Client: The target is a B12-binding domain-containing protein from Pseudonocardiaceae: AGPAPDGPTGRHGGRGLRLPDAAPRVRGLGRAALALDPVALDAVLADSIAAVGVAATWDEVARPVLVAIAERWERTATGVETEHLLSECLLRAFHRVVDATTVTRPARPVLLAAVPDEVHTLPLAALAAVLAERGIGARPLASLPEASLRAAVDRTGPAAVFLWAHAPGPHLVGLFADLPRPRPGCRWIVGGPGWAGQDLPADVRRCGSLDDAADQVERAGTG

The starting nanobody, numbered sequentially, is: QVQLVESGGGLVQAGGSLRLSCAASGSISSIFYMGWYRQAPGKERELVAAILTRSGKTYYADSVKGRFTISRDNAKNTVYLQMNSLKPEDTAVYYCAATRPYTFEAYWGQGTQVTVSS

Folding the sequences together gives this model.
């Protein structure tokens, strides 16, 4: 027996990604992701980064497709493999930016970490790539327990530390009460919605975007 | 545009209970987490409880553990906050917040007043 006919519209909203009015790059990335085509994914990402940079690629191309994949998974219970492949291709694209860029690093290092138990760390790789585009070297350290973060700060004396938190959690309460404040001063920067509503010291900087985070890191490098 | 609508606030005696609800509508159809925050006069907004929509994992502020329960309607983008054993220090405006994957900022509701009289 042949395949059952689909509906007459030619659109498959229940099986496809919902990307209404999306720009061609967003639709192209979405198609490549659903096809599980890493060569096409790499090409779309490389073209986008070359045209508009890492931050715009993340905000305007990658993130909309990641959101659409998550929405499809909620509808269909399918698509973990699509998300995983796109994430791998994004990491590869961001690492290529870092590797291709000559960094005129600050004299002291820049650390990028996620709070304990944070599993959504792709934004750290994106931020490292944005910083690399600006000639700034950074050390992404993934998620760290509080004691490990303290040890890294004590050992390296960084100019800036960026902490990513996507989800709230018990480790965020009072985190800055015990964190070191080295001399010369370290700029502490936080990003992600997990920090919403947290009582933060006045000298800790909140960021609303990758570009904002990179701006804050760059300012630390000048002092 | 994302809209979050809170309901269920009001005046209640110490020791009493209230149930807050928050429904997400508009252009947000996939939410990574939803949570409740509160702000008392002259104080910073603080996290009360949150739930990750996919796993169901929950988080609570120490001040409300054992008294408050966050839950989610699996069929809808709606969360509830069951508040038991209420104390006067729970008096605040309660705000609902929601996030979509990989965003830097949360979406916020307008807030609902909870007043606990002694």

Consultant: Every structure and outcome here is a prediction, with no measured affinity behind it.

Client: The first candidate is Y33->M/T53->L/Y59->N/F104->Q. Binder Y33 and Y59 flank target P168, T53 has no steady contact, and F104 in CDR3 fills a pocket around target F162, W164 and L210. Is it a weaker or stronger partner?

Consultant: Much weaker, the predictions say, with no reliable pose. Losing three contacting aromatics probably costs too much, though no single edit can be blamed. The starting design remains the reference.

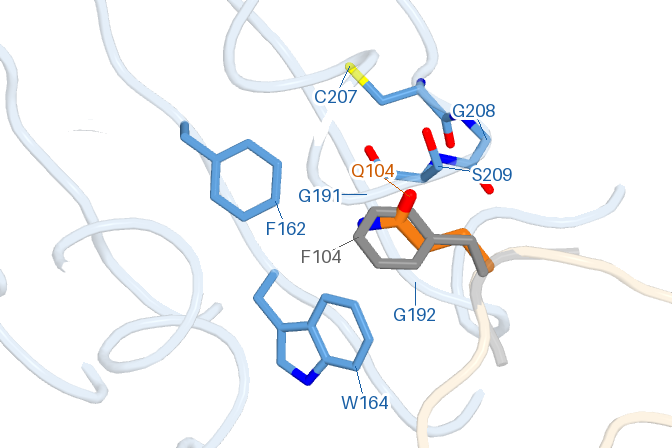
F104->Q near target F162 and W164, with the old side chain gray, the new one orange and target residues blue. Throughout, dashed lines are the polar contacts of just the one model drawn; some don't hold up in repeat predictions, and the text doesn't count them.

Client: Binder Y102 nestles among target W58, R63, L66, H120, L122 and P123, hydrogen-bonding to E83 and, through its backbone, H166. F104 occupies its pocket. Is predicted binding lower or higher after Y102->T/F104->V?

Consultant: Lower. The binder shifts, T102 touches only target R63, and V104 misses F162 and W164. Short side chains seem unable to fill these pockets.

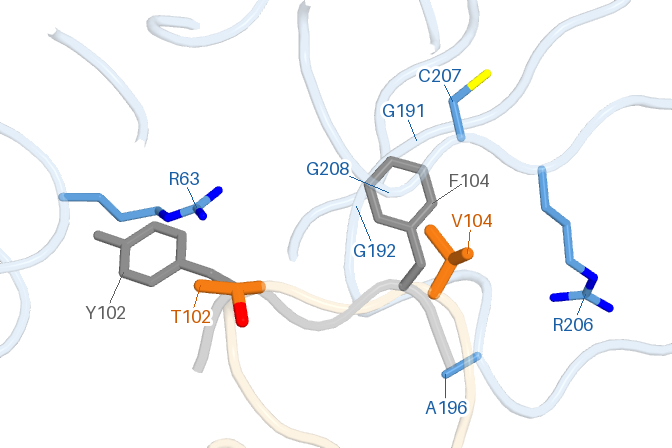
Y102->T/F104->V near target R63, G191 and C207, with the old binder overlaid on the new pose.

Client: Assume R54->S/Y102->S, changing the CDR2 arginine against target W73 and that same tyrosine. Is binding predicted to drop?

Consultant: Yes, and no dependable pose emerges. I suspect the tyrosine, which has much more contact to lose.

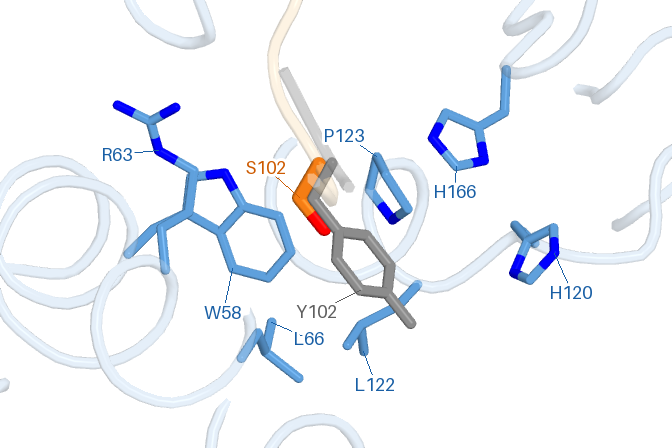
Y102->S near target W58, R63 and L66.

Client: Binder T103 grazes target R63 and W164, next to F104 in its pocket. What is the predicted binding consequence of T103->W/F104->N?

Consultant: None. N104 has no steady contact, but W103 takes over the pocket, meeting target F162, W164 and L210. Apparently either position can supply the ring. The reference stays.

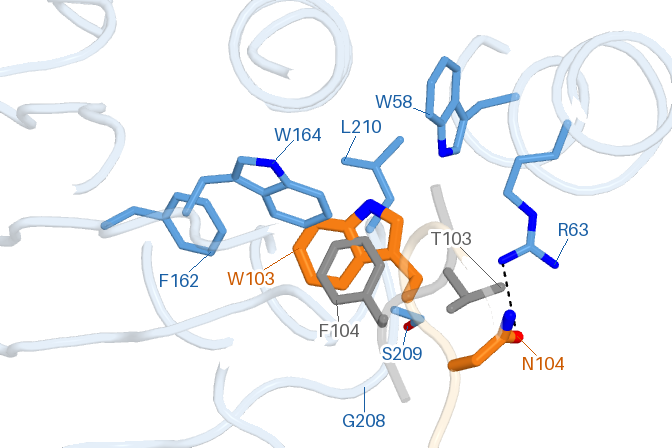
T103->W/F104->N near target F162, W164 and L210.

Client: Binder P101 brushes target V67 and A70, and both it and T103 skim R63. Is P101->L/T103->E a weaker or stronger partner?

Consultant: Stronger, in the prediction, so it becomes the reference. E103 forms a salt bridge with target R63, while L101 makes only light contact. Charge pairing is the likelier cause, though untested alone. The gain comes despite binder Y102 losing its bond to target E83.

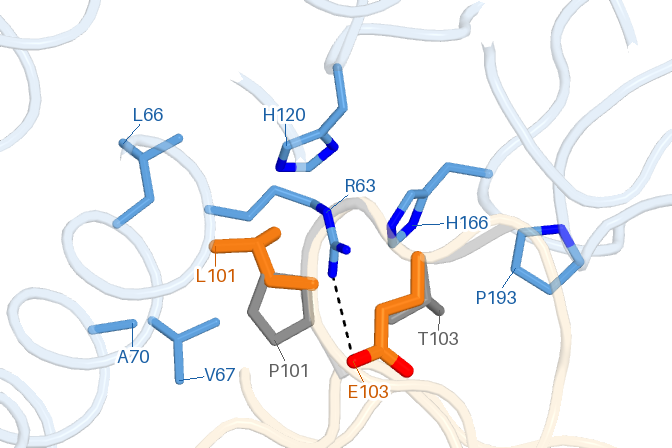
P101->L/T103->E near target R63, V67 and A70.

Client: Binder Y102 still sits among target W58, L66, H120 and P123. Is predicted binding lower or higher after Y102->S alone?

Consultant: Far lower. Serine keeps the backbone bond to target H166 and touches W58 and R63, but loses L66, H120, L122 and P123. This isolates the side chain, whose bulk likely matters for filling the pocket.

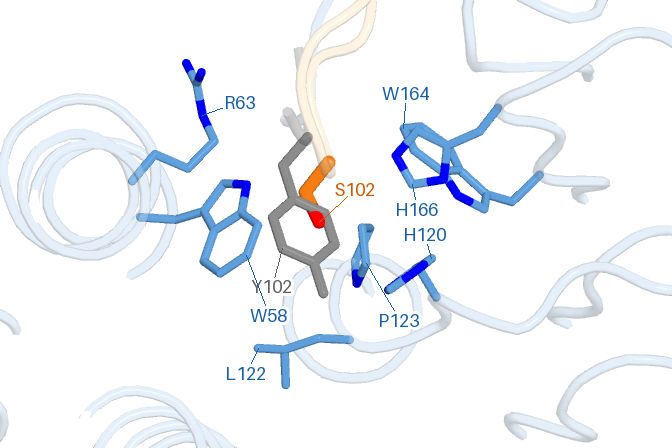
Y102->S near target W58, H120, L122 and P123.

Client: Binder F32 in CDR1 rests on target H120, H166 and A167. Assume F32->L. Is binding predicted to drop?

Consultant: No, it should stay level. Leucine retains both target histidines, so a ring seems unnecessary. The reference keeps F32.

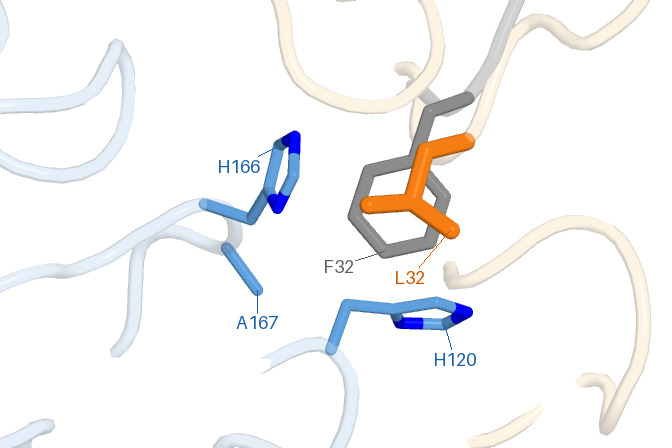
F32->L near target H120, H166 and A167.

Client: Take F32->S/R54->N, changing that phenylalanine and the arginine against target W73. A verdict on the predicted effect on binding?

Consultant: None. S32 hydrogen-bonds to target H166, while binder Y102 loses its backbone bond there, and N54 makes no steady contact. Both edited positions look tolerant, and neither edit is kept.

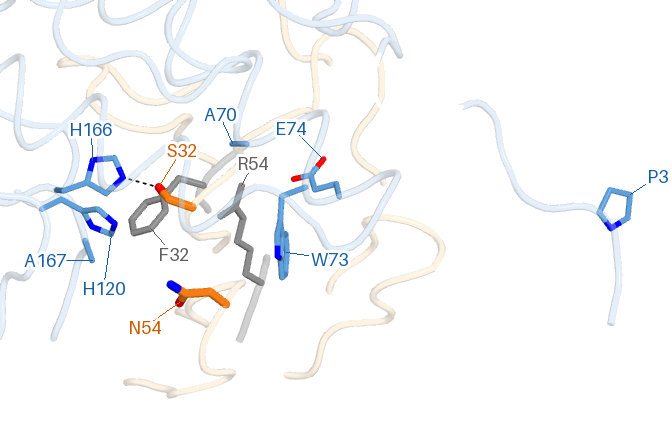
F32->S/R54->N near target W73, H120 and H166.

Client: Y102->W/F104->L changes the binder rings lying against target W58 and W164, respectively. Weaker or stronger?

Consultant: Far weaker, by prediction, with no trustworthy pose. Hydrophobicity alone seems insufficient. Tryptophan may crowd one pocket or leucine underfill the other, but this candidate cannot separate them.

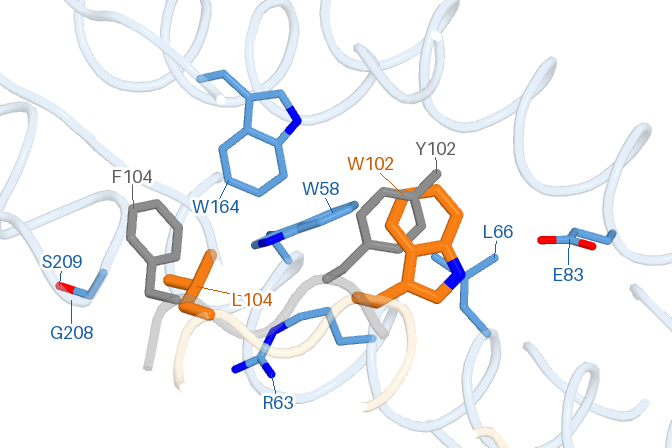
Y102->W/F104->L near target W58, L66 and W164.

Client: Binder R100 initially paired with target E71, but in the reference only grazes V67, E71 and H166. Is predicted binding lower or higher after R100->L?

Consultant: Higher, making this the reference. L100 gains a backbone hydrogen bond to target H166. Shedding a poorly paired charge may help the loop settle, since leucine's side chain cannot make that bond itself.

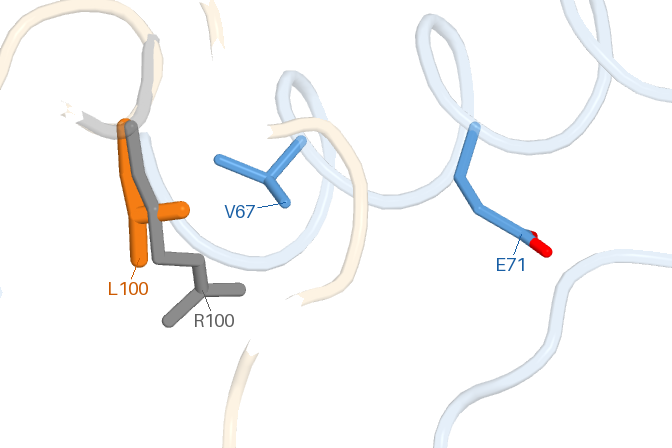
R100->L near target V67 and E71.

Client: Binder T99 leans on target P193, which binder A106 just reaches. Assume T99->A/A106->P. Is binding predicted to drop?

Consultant: No, it is predicted to rise, and both edits enter the reference. A99 keeps its contact, while P106 lies against target P193 and A196. Proline may add nonpolar contact and stiffen CDR3, though the edits share the credit.

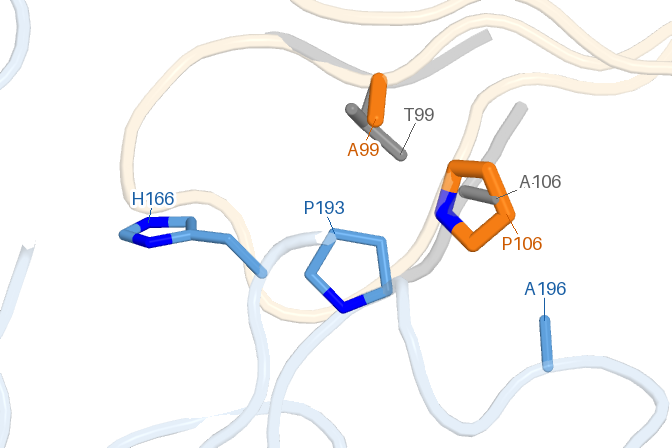
T99->A/A106->P near target P193 and A196.

Client: Binder F32 now touches target H166, A167 and P193, and L101 touches H120 and H166. A verdict on the predicted binding consequence of F32->Y/L101->F?

Consultant: None. Y32 trades target P193 for H120, and F101 meets the same histidines as leucine. Extra bulk seems to add little, so the reference stands.

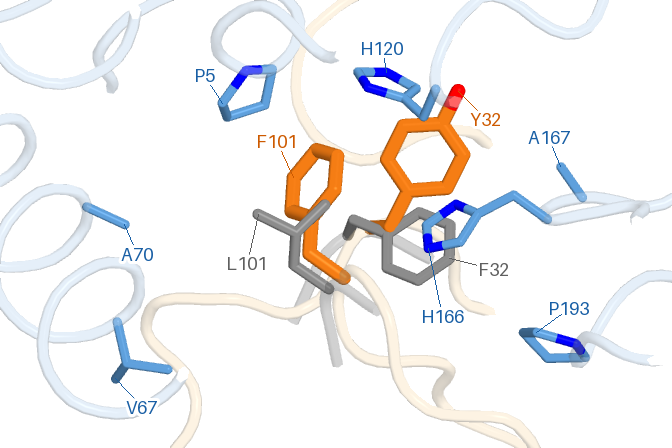
F32->Y/L101->F near target H120, H166 and A167.

Client: Next is I28->T/S30->V/F32->L/L101->P. Binder I28 has no steady contact, S30 touches target V67, and F32 and L101 both meet H166. Weaker or stronger?

Consultant: Stronger, as modelled, and it becomes the reference. V30 settles against target A70 and E71, binder S27 hydrogen-bonds to E71, and binder S29 reaches E74. T28 stays out of steady contact, L32 keeps H166, and the restored P101 touches only lightly. Better seating of CDR1 on the target helix is plausible, but no edit is isolated.

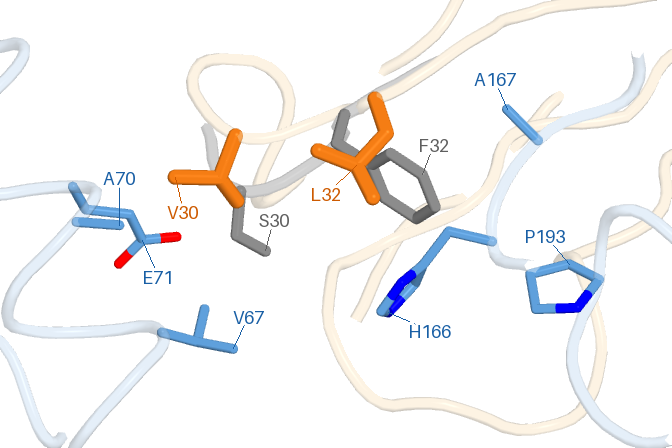
S30->V/F32->L near target A70, E71 and H166.

Client: Binder V30 lies on that helix, P101 skims target V67 and H166, and Y102 and F104 fill their pockets. Is predicted binding lower or higher after V30->T/P101->H/Y102->D/F104->G?

Consultant: Much lower, with a different pose. T30 and G104 have no steady contacts, H101 meets target V119, and D102 hydrogen-bonds to H120. Removing both rings probably leaves the loop unanchored. The reference holds.

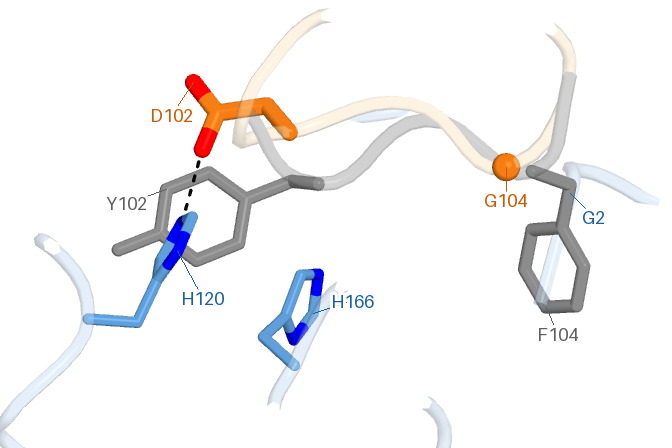
Y102->D/F104->G near target H120 and H166, with the old binder overlaid on the new pose.

Client: Which design is best overall?

Consultant: The reference, carrying I28->T/S30->V/F32->L/T99->A/R100->L/T103->E/A106->P. It has a confidently modelled interface and is predicted to bind far better than the start: QVQLVESGGGLVQAGGSLRLSCAASGSTSVILYMGWYRQAPGKERELVAAILTRSGKTYYADSVKGRFTISRDNAKNTVYLQMNSLKPEDTAVYYCAAALPYEFEPYWGQGTQVTVSS

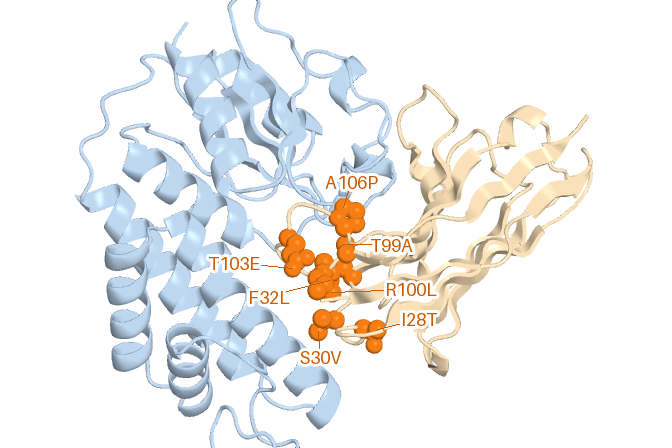
The whole final complex, with the target pale blue, the binder pale orange and side chains that differ from the start as orange spheres.

Client: What does this target want from a binder?

Consultant: The predictions favor two aromatic anchors in CDR3: Y102 among target W58, L66 and P123, and F104 against target F162, W164 and L210. A tryptophan at binder 103 can substitute for the second, but the best design uses glutamate there to pair with target R63.

Around the anchors, they favor leucine over arginine at binder 100, and compact nonpolar residues: A99 and P106 by target P193, and V30 on the helix, although those three arrived in combined edits. Binder Y33 and Y59 stay around target P168, their individual worth untested, while binder 32, 54 and 101 appear forgiving.

Avoid small or polar residues at binder 102, leaving the target's W164 pocket without a ring, or assuming that any hydrophobic pair will fit the two pockets.